The starting design is an antibody Fv modelled against an RNA polymerase sigma-70 region 4 domain-containing protein from Eubacteriales. It lies across a mostly helical, highly charged surface.

Target sequence: MKRSTIKKAMENLRAARTQVDSIERSIQNIHSGYAKDSVKASSPNFPYTEHTVVVEGYTEGEHQRALADLEIKREHWMHQVRIAERVLNRVEPEMQDILRRYYENGQTMEEIGEALGYTKGRISQKIKVFFSESKD

Starting design: VH: QVQLQQPGAEVVKPGASVRLSCKASGYKFTDYIMNWVKQRPGQGLEWIGNIWVFDGGTNHNEKFKSKATLTADTSSSTAYMQLSSLTSDDSAVYYCARDYVFSYYLAYWGQGTTLTVSS VL: DVQMTQSPASLSVSVGETVTITCRASENLNNNIAWYQQKQGKSPQLLVYAASILFAGVPSRFSGSGSGTQYSLKINSLQSEDFGSYYCQHSYNNRITFGSGTKLEIK

Predicted complex (target, then binder):
């Protein structure tokens, strides 16, 4: 798998997880009892998907289609999360800590350096080297 | 709906091993992470570890690294935890719990297996 | 190795009161915290994740807040079904850590 695909998944990790969460919330609302109003779910825009799908007055086929469409979107974003989490789960502990703080938790390189005993520049270099050496 | 089915109780002798099961249904078993949590009577929750069902990768709380072995059988949608060299300290309720959104938030829980280690 | 202190360890309150439970950490958790409710004899249930986001189906009288090293779960207008134990949880570097728990007793 290309290094650019892994880097993109890491950069998108926080947004992809938010999208999966929003979609799973929409699915739960359908199951929790006839949530109101049909809303045509637009394609996910990062990070603005808030639609609750309501299945009132729908045929059984329309209800099944709404759930199927949401599941397809969930699988798309879940795939991004899975790529990033697979990489994170397999790297050595210090590098995993740096990548988690930076890509998932939104810490600045300065904040990460203060937490781990490195300069901002050293953190930047570690991240750059990591992606220049990553293959797959 | 997501369901995690666990046996209610197990009674075993000290020094033995036991394999606890967690049968999953209502979702794609291989897409998620299965976690195991220990709770002694009247005590809080302790995370034991997890298994990435997709590839069999595992992570453990250091305290349980030599105690617990985590596996999964995708053909039966069942996760397993084997506990070895049992002592009275291992008497507890053991929960399986599935992650939320491939995260470390535990959204769905089994009913728990009460393990009693008794001479 | 994040250390988490949960307070109070227990409390007795009346229906209708407002309760706040606090979780304090040895380092910045960056909102990577969840709250669980465990009723006696039952498995835990997720209430709040990512510090402040309510899990689906959880009543709006529950809310999470906080930042940095201190986070709180607030229960407004306590109901009789809210008694039980409450746990905070942090996850970091493929590790999950639970707080020590708070037992909520309803008079």
């Amino acid at each position: 798998m290309k290094r650019s695909t892994i880097k993109k998944a890491m950069e998108n990790l926080r947004a992809a997880r938010t999208q999966v969460d929003s979609i799973e919330r929409s699915i739960q609302n359908i199951h929790s009892g006839y949530a109101k109003d049909s809303v045509k779910a637009s394609s996910p825009n990062f990070p603005y998907t808030e639609h609750t799908v309501v299945v009132e007055g729908y045929t059984e086929g329309e209800h099944q289609r709404a759930l199927a469409d949401l599941e397809i979107k969930r699988e798309h974003w879940m795939h991004q999360v899975r790529i990033a989490e697979r990489v994170l789960n397999r790297v050595e502990p210090e590098m995993q800590d740096i990548l988690r703080r930076y890509y998932e938790n939104g810490q600045t390189m300065e904040e990460i350096g203060e937490a781990l005993g490195y300069t901002k520049g050293r953190i930047s270099q570690k991240i750059k080297v990591f992606f220049s050496e990553s293959k797959d | 709906q997501v369901q995690l089915q666990q046996p209610g109780a197990e009674v075993v002798k000290p020094g033995a091993s036991v394999r606890l099961s967690c049968k999953a249904s209502g979702y794609k078993f291989t897409d998620y992470i299965m976690n195991w949590v220990k709770q002694r009577p009247g005590q809080g929750l302790e995370w034991i570890g997890n298994i990435w069902v997709f590839d069999g990768g595992t992570n453990h709380n250091e305290k349980f690294k030599s105690k617990a072995t985590l596996t999964a059988d995708t053909s039966s949608s069942t996760a397993y935890m084997q506990l070895s060299s049992l002592t009275s300290d291992d008497s507890a309720v053991y929960y399986c719990a599935r992650d939320y959104v491939f995260s470390y938030y535990l959204a769905y829980w089994g009913q728990g297996t009460t393990l009693t280690v008794s001479s | 190795d994040v250390q988490m202190t949960q307070s109070p360890a227990s409390l007795s309150v009346s229906v209708g009161e407002t309760v706040t439970i606090t979780c304090r950490a040895s380092e910045n958790l960056n909102n990577n915290i969840a709250w669980y409710q465990q009723k006696q004899g039952k498995s835990p249930q997720l209430l709040v994740y990512a510090a402040s986001i309510l899990f689906a189906g959880v009543p709006s009288r529950f809310s999470g807040s906080g930042s940095g090293t201190q986070y709180s779960l607030k229960i407004n207008s306590l109901q009789s079904e809210d008694f039980g134990s409450y746990y905070c949880q942090h996850s970091y570097n493929n590790r999950i850590t639970f707080g020590s728990g708070t037992k909520l007793e309803i008079k």

Every structure here is computed, and each reported effect reflects a model's assessment of the interface rather than a measurement. Numbering is sequential along each chain. Binder residues carry the prefix VH or VL, and unprefixed residues belong to the target.

The third VH loop lies between the helix bearing R17, D21 and E24 and the helix bearing M78, V81 and E85. The first two VH loops follow the latter helix from R74 to N89. VL meets D21, R25 and Q28 on one side and the stretch around D97 to N105 on the other. Each trial alters the best design so far, called the parent.

Trial 1 combines VH I33Y and VL N30Y. VH I33 has no steady contact, and VL N30 rests against N105. The result is a better predicted binder and becomes the parent. VH Y33 hydrogen-bonds to E85 and N89 and lies against E85, while VL Y30 reaches Q107 and E111. Both tyrosines plausibly bridge gaps that the shorter side chains leave open, though their contributions cannot be separated.

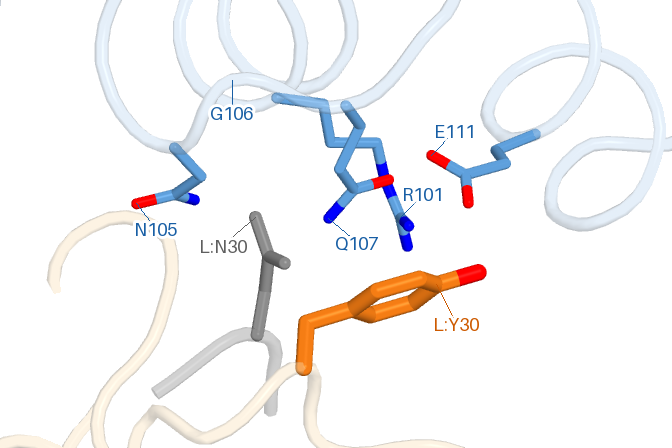
VL N30Y beside N105, Q107 and E111, with the old side chain gray, the new one orange and target residues blue. In every panel, a dashed line is a polar contact in that particular model; some don't hold up in repeat predictions, and the text doesn't count them.

Trial 2 makes the swaps VH Y100L and VH Y104R, replacing tyrosines that hydrogen-bond to D21 and R100, respectively. This design is a far better predicted binder, and both swaps carry forward. VH L100 has no steady contact, but VH R104 forms a salt bridge with E104, despite lying near the positive R17 and R100. VH R98 also gains a salt bridge with E24. The new charge pairs may outweigh the lost hydrogen bonds.

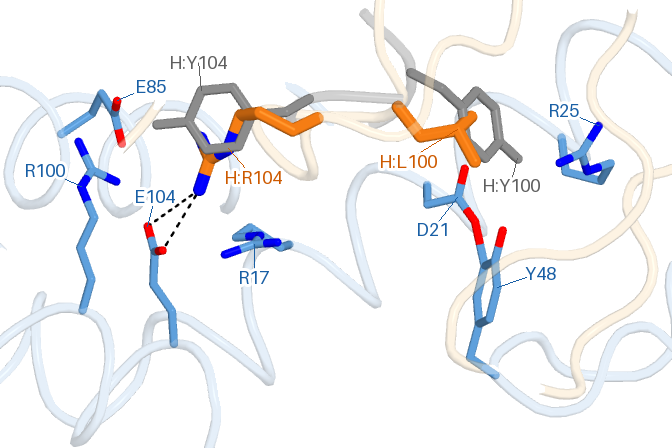
VH Y104R and VH Y100L with R17, D21, R100 and E104.

Trial 3 introduces VH F102W and VH R104Q. The phenylalanine sits against V81 and E85, and the arginine pairs with E104. The variant is a much poorer predicted binder, so the parent stays. VH W102 lies against R17 instead, and VH Q104 holds no steady contact. The larger ring may not fit the phenylalanine's place, and neutral glutamine cannot replace a salt bridge.

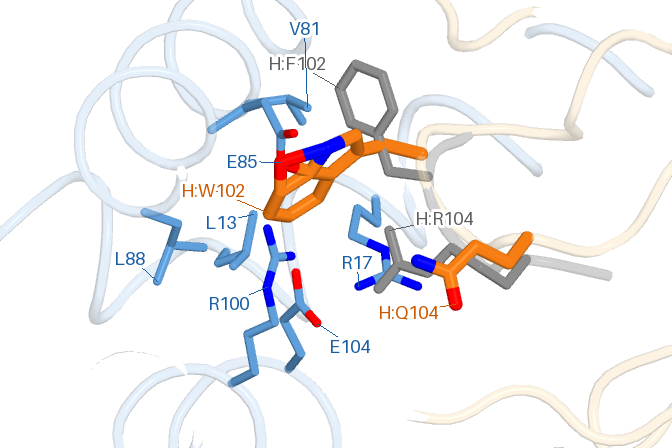
VH F102W and VH R104Q with R17, V81, E85 and E104.

In trial 4, the swaps are VH Y32H and VL F55N. VH Y32 hydrogen-bonds to E24 and touches M78, while VL F55 has no lasting contact. Predicted binding is essentially unchanged, and neither swap is kept. Histidine preserves the bond to E24 but loses M78, and VL N55 adds a hydrogen bond to R25. The gain and loss may cancel, or both may be minor.

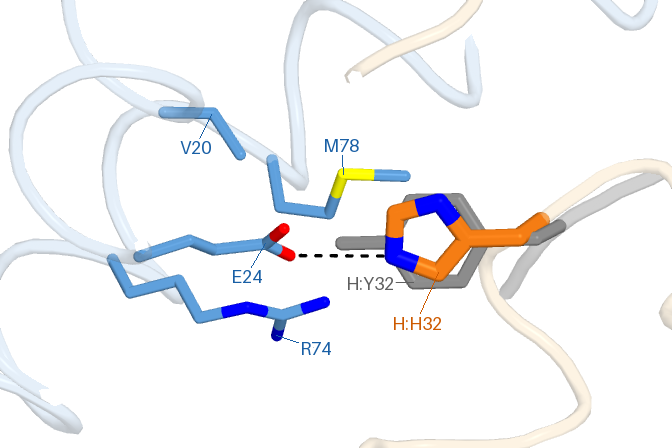
VH Y32H with E24, R74 and M78.

Trial 5 pairs VH V101E with VL I53R. The valine makes a backbone hydrogen bond to R17 and nestles against R17, V20 and D21; the isoleucine has no steady partner. A far poorer predicted binder results, and it is dropped. VH E101 keeps the backbone bond but gives up the packing and places a negative charge near D21. VL R53 forms a salt bridge with D21 but also approaches R25. Lost nonpolar contact and like-charge repulsion probably outweigh the new pair.

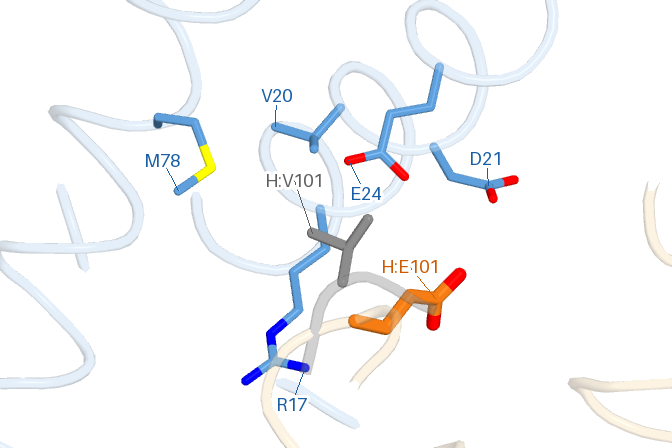
VH V101E with R17, V20 and D21.

Trial 6 tests VH S103Y and VL Y49R, where the old residues only graze R17 and D21, respectively. The design is neither a better nor a poorer predicted binder, and the parent is retained. VH Y103 hydrogen-bonds to the backbone of R17 and lies against R17 and D21. VL R49 pairs with D21 but sits close to R25. The added contacts bring no net gain, perhaps because a positive charge reaching D21 also meets R25.

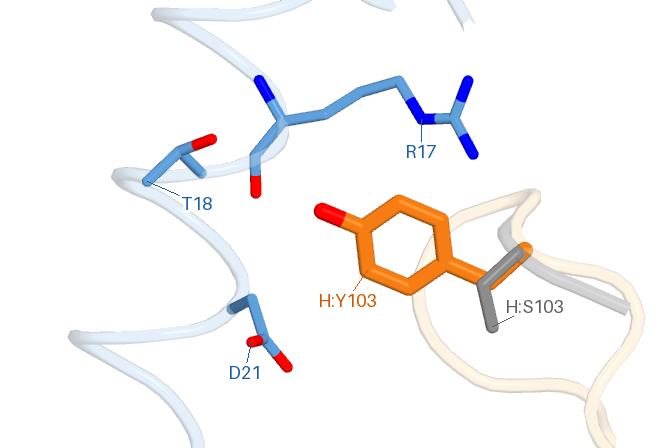
VH S103Y with R17, T18 and D21.

Trial 7 makes the reversion VH R104Y together with VL N93G. The arginine pairs with E104, and the asparagine rests against Q96 and D97. This variant is a poorer predicted binder and is set aside. VH Y104 regains its hydrogen bond to R100, VL G93 only brushes R100, and the salt bridge between VH R98 and E24 disappears. The result fits a preference for arginine at VH 104, although removing the asparagine side chain may also cost something.

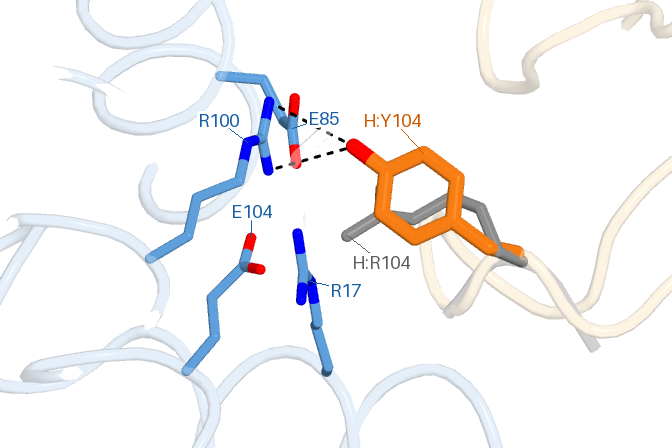
VH R104Y with R17, R100 and E104.

Trial 8 brings in VH L100M and VH F102L. The leucine has no steady contact, and the phenylalanine lies against V81 and E85. Together the swaps give a better predicted binder, which becomes the parent. VH M100 just reaches D21, and VH L102 settles against R17 and D21. VH V101 gains contact with M78 and VL Y49 a hydrogen bond to D21, though VH R98 loses its salt bridge. A smaller residue at VH 102 may let the loop seat more closely, which would also fit the tryptophan result.

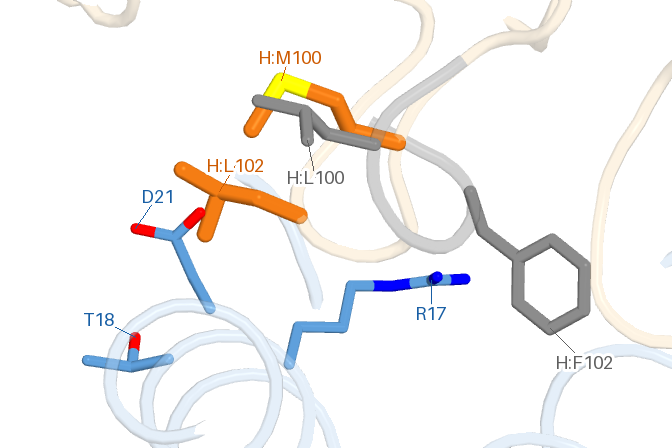
VH F102L and VH L100M with R17, T18 and D21, the old binder laid onto the new pose.

Trial 9 applies VH Y33I and VH R104F. The tyrosine hydrogen-bonds to E85 and N89, while in this parent the arginine lies near R17 without a steady salt bridge. The outcome is a much poorer predicted binder, and both swaps are discarded. The Fv adopts a different pose, with VH I33 out of steady contact and VH F104 against N89. Losing the tyrosine's anchoring bonds is a plausible cause, but the changed pose makes it hard to assign.

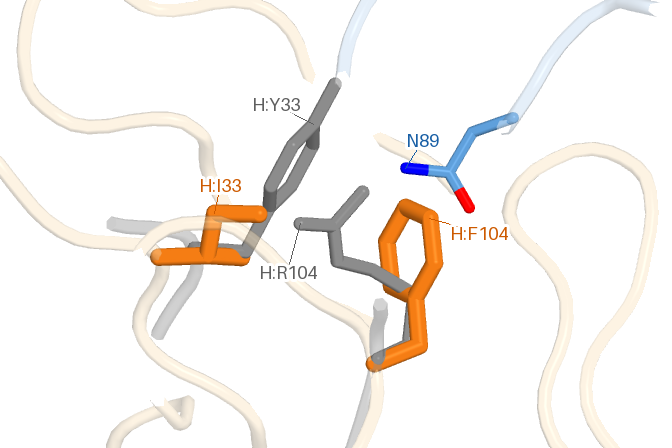
VH R104F and VH Y33I with N89, the old binder laid onto the new pose.

Trial 10 combines VH Y33N, at the same contact with E85 and N89, and VL A56Q, where alanine touches Q28. The design is a poorer predicted binder than the parent, which stays. The pose shifts, VH N33 finds no steady partner, and VL Q56 only skims R25. Asparagine can form hydrogen bonds but is probably too short to reach the tyrosine's partners.

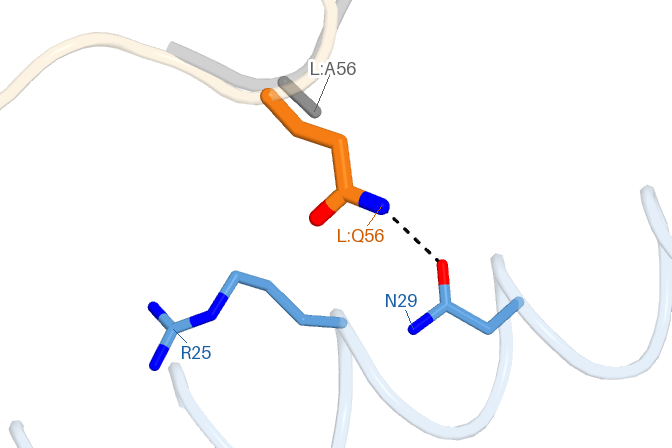
VL A56Q with R25 and N29, the old binder laid onto the new pose.

In trial 11, VH V101H accompanies VH Y108N. The valine bonds through the backbone to R17 and fits among R17, V20, M78 and V81; the tyrosine hydrogen-bonds to Q28. These swaps yield a poorer predicted binder and are not kept. VH H101 still touches R17, V20 and M78 but loses V81 and the backbone bond. Its neighbor VH L102 leaves R17 and D21, and VH N108 has no steady contact. The bulkier, more polar ring may unseat the loop, with the lost Q28 bond adding to the cost.

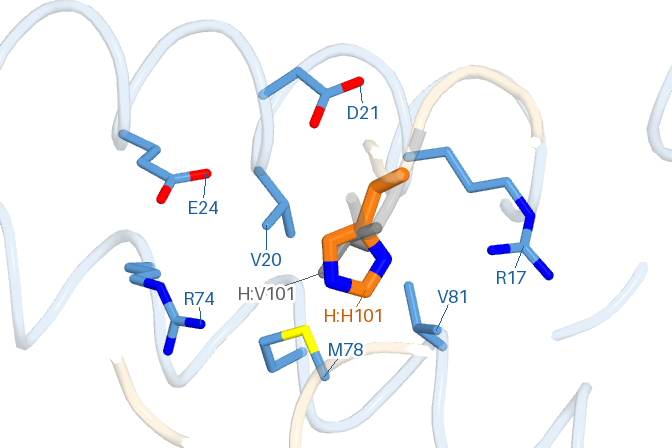
VH V101H with R17, V20, M78 and V81.

Trial 12 introduces VH Y33E and VH W52A. The tyrosine bonds to E85 and N89, and the tryptophan spans R82, E85 and R86. The variant is a far poorer predicted binder and is dropped. The model cannot place it reliably, so its contacts are unknown. In the parent's pose, glutamate would face the like-charged E85, and alanine would leave most of the tryptophan's space empty.

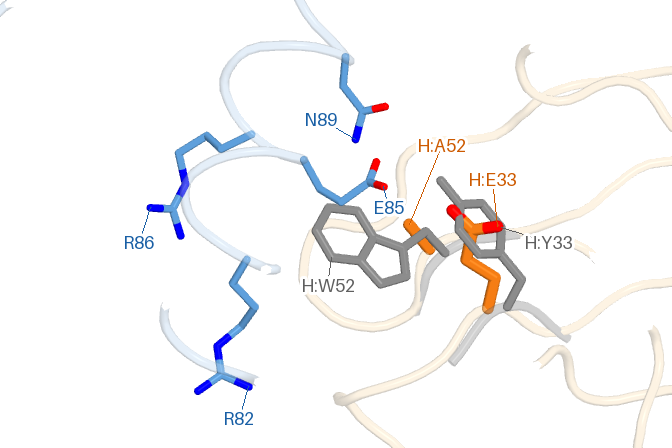
VH W52A and VH Y33E with R82, E85, R86 and N89.

Trial 13 makes the swaps VH F54W and VL Y30L. The phenylalanine rests against R82, and the tyrosine against Q107 and E111. The design is about as good a predicted binder as the parent, which remains in place. VH W54 keeps the R82 contact, and VL L30 touches N105 and Q107. Both sites seem to accept another sizeable hydrophobic side chain.

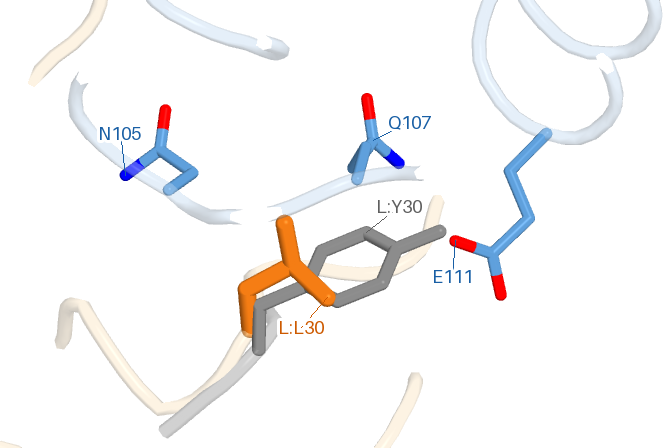
VL Y30L with N105, Q107 and E111.

Trial 14 pairs VH F54P with VL Y49W. VH F54 lies against R82, and VL Y49 now hydrogen-bonds to D21 and R25. What emerges is a much poorer predicted binder, and neither swap is retained. Proline has no steady contact, VL W49 only grazes D21 and R25, and VH W52 loses R82 and R86. Proline may distort the second VH loop, while tryptophan lacks the hydroxyl that can engage both an acid and a base.

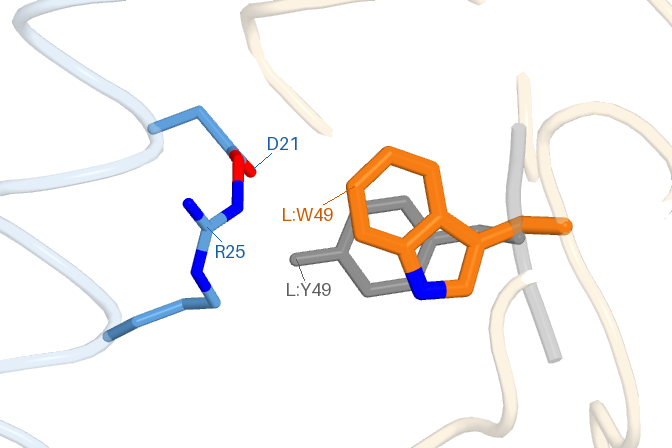
VL Y49W with D21 and R25.

Trial 15 tests VH W52R and the reversion VL Y30N. The tryptophan covers R82, E85 and R86, and the tyrosine touches Q107 and E111. The pair makes a far poorer predicted binder, leaving the parent unchanged. VH R52 contacts N89 instead, and VL N30 bonds to the backbone of N105. VH Y33 loses its bond to N89, and VH F54 loses R82. Arginine is probably ill suited to a patch flanked by R82 and R86, and its effect may spread to its neighbors.

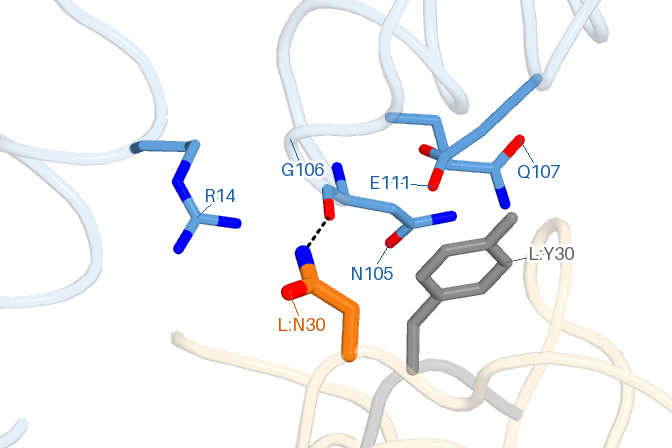
VL Y30N with N105, Q107 and E111.

Trial 16 combines VL Y30I and VL N94L. The tyrosine meets Q107 and E111, and the asparagine hydrogen-bonds to E85. This is a poorer predicted binder, and it is not kept. VL I30 retains only Q107, while VL L94 gives up E85 and lies against R100. Since leucine appears tolerated at VL 30, the lost hydrogen bond is a likely cause, though isoleucine's different branching could also matter.

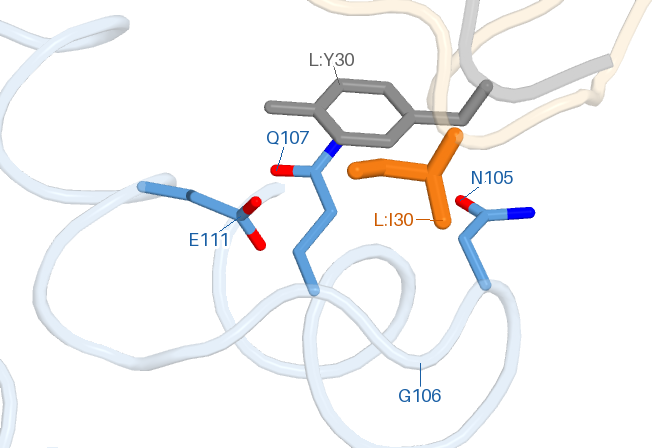
VL Y30I with N105, Q107 and E111.

The best design overall comes from trial 8. It carries VH I33Y, VH Y100M, VH F102L, VH Y104R and VL N30Y, and is a far better predicted binder than the start, with a confidently modelled interface.

Final design: VH: QVQLQQPGAEVVKPGASVRLSCKASGYKFTDYYMNWVKQRPGQGLEWIGNIWVFDGGTNHNEKFKSKATLTADTSSSTAYMQLSSLTSDDSAVYYCARDMVLSRYLAYWGQGTTLTVSS VL: DVQMTQSPASLSVSVGETVTITCRASENLYNNIAWYQQKQGKSPQLLVYAASILFAGVPSRFSGSGSGTQYSLKINSLQSEDFGSYYCQHSYNNRITFGSGTKLEIK

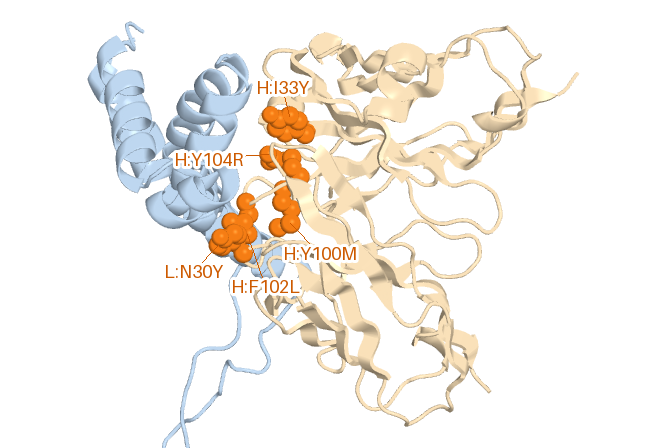
The whole final complex, with the target pale blue, the binder pale orange and side chains that differ from the start as orange spheres.

Because every trial changes two residues, preferences at single positions remain inferences. Along the helix from R82 to N89, the predictions favor aromatic side chains: tyrosine at VH 33 to reach E85 and N89, tryptophan at VH 52, and phenylalanine or tryptophan at VH 54. Between the helices, they favor compact nonpolar residues, with valine at VH 101 against V20, M78 and V81 and leucine at VH 102. Arginine is preferred at VH 104, although its salt bridge with E104 is not steady in the final model.

Around this core, the favored design keeps VH D31 paired with R74 and R82, and hydrogen bonds from VL Y49 to D21 and R25, VL N94 to E85 and VH Y108 to Q28. Tyrosine or leucine suits VL 30 near Q107. The predictions argue against shortening VH 33, removing the rings at VH 52 or VH 54, enlarging VH 101 or VH 102, and adding a charge beside a like one, such as an acid facing D21 or E85.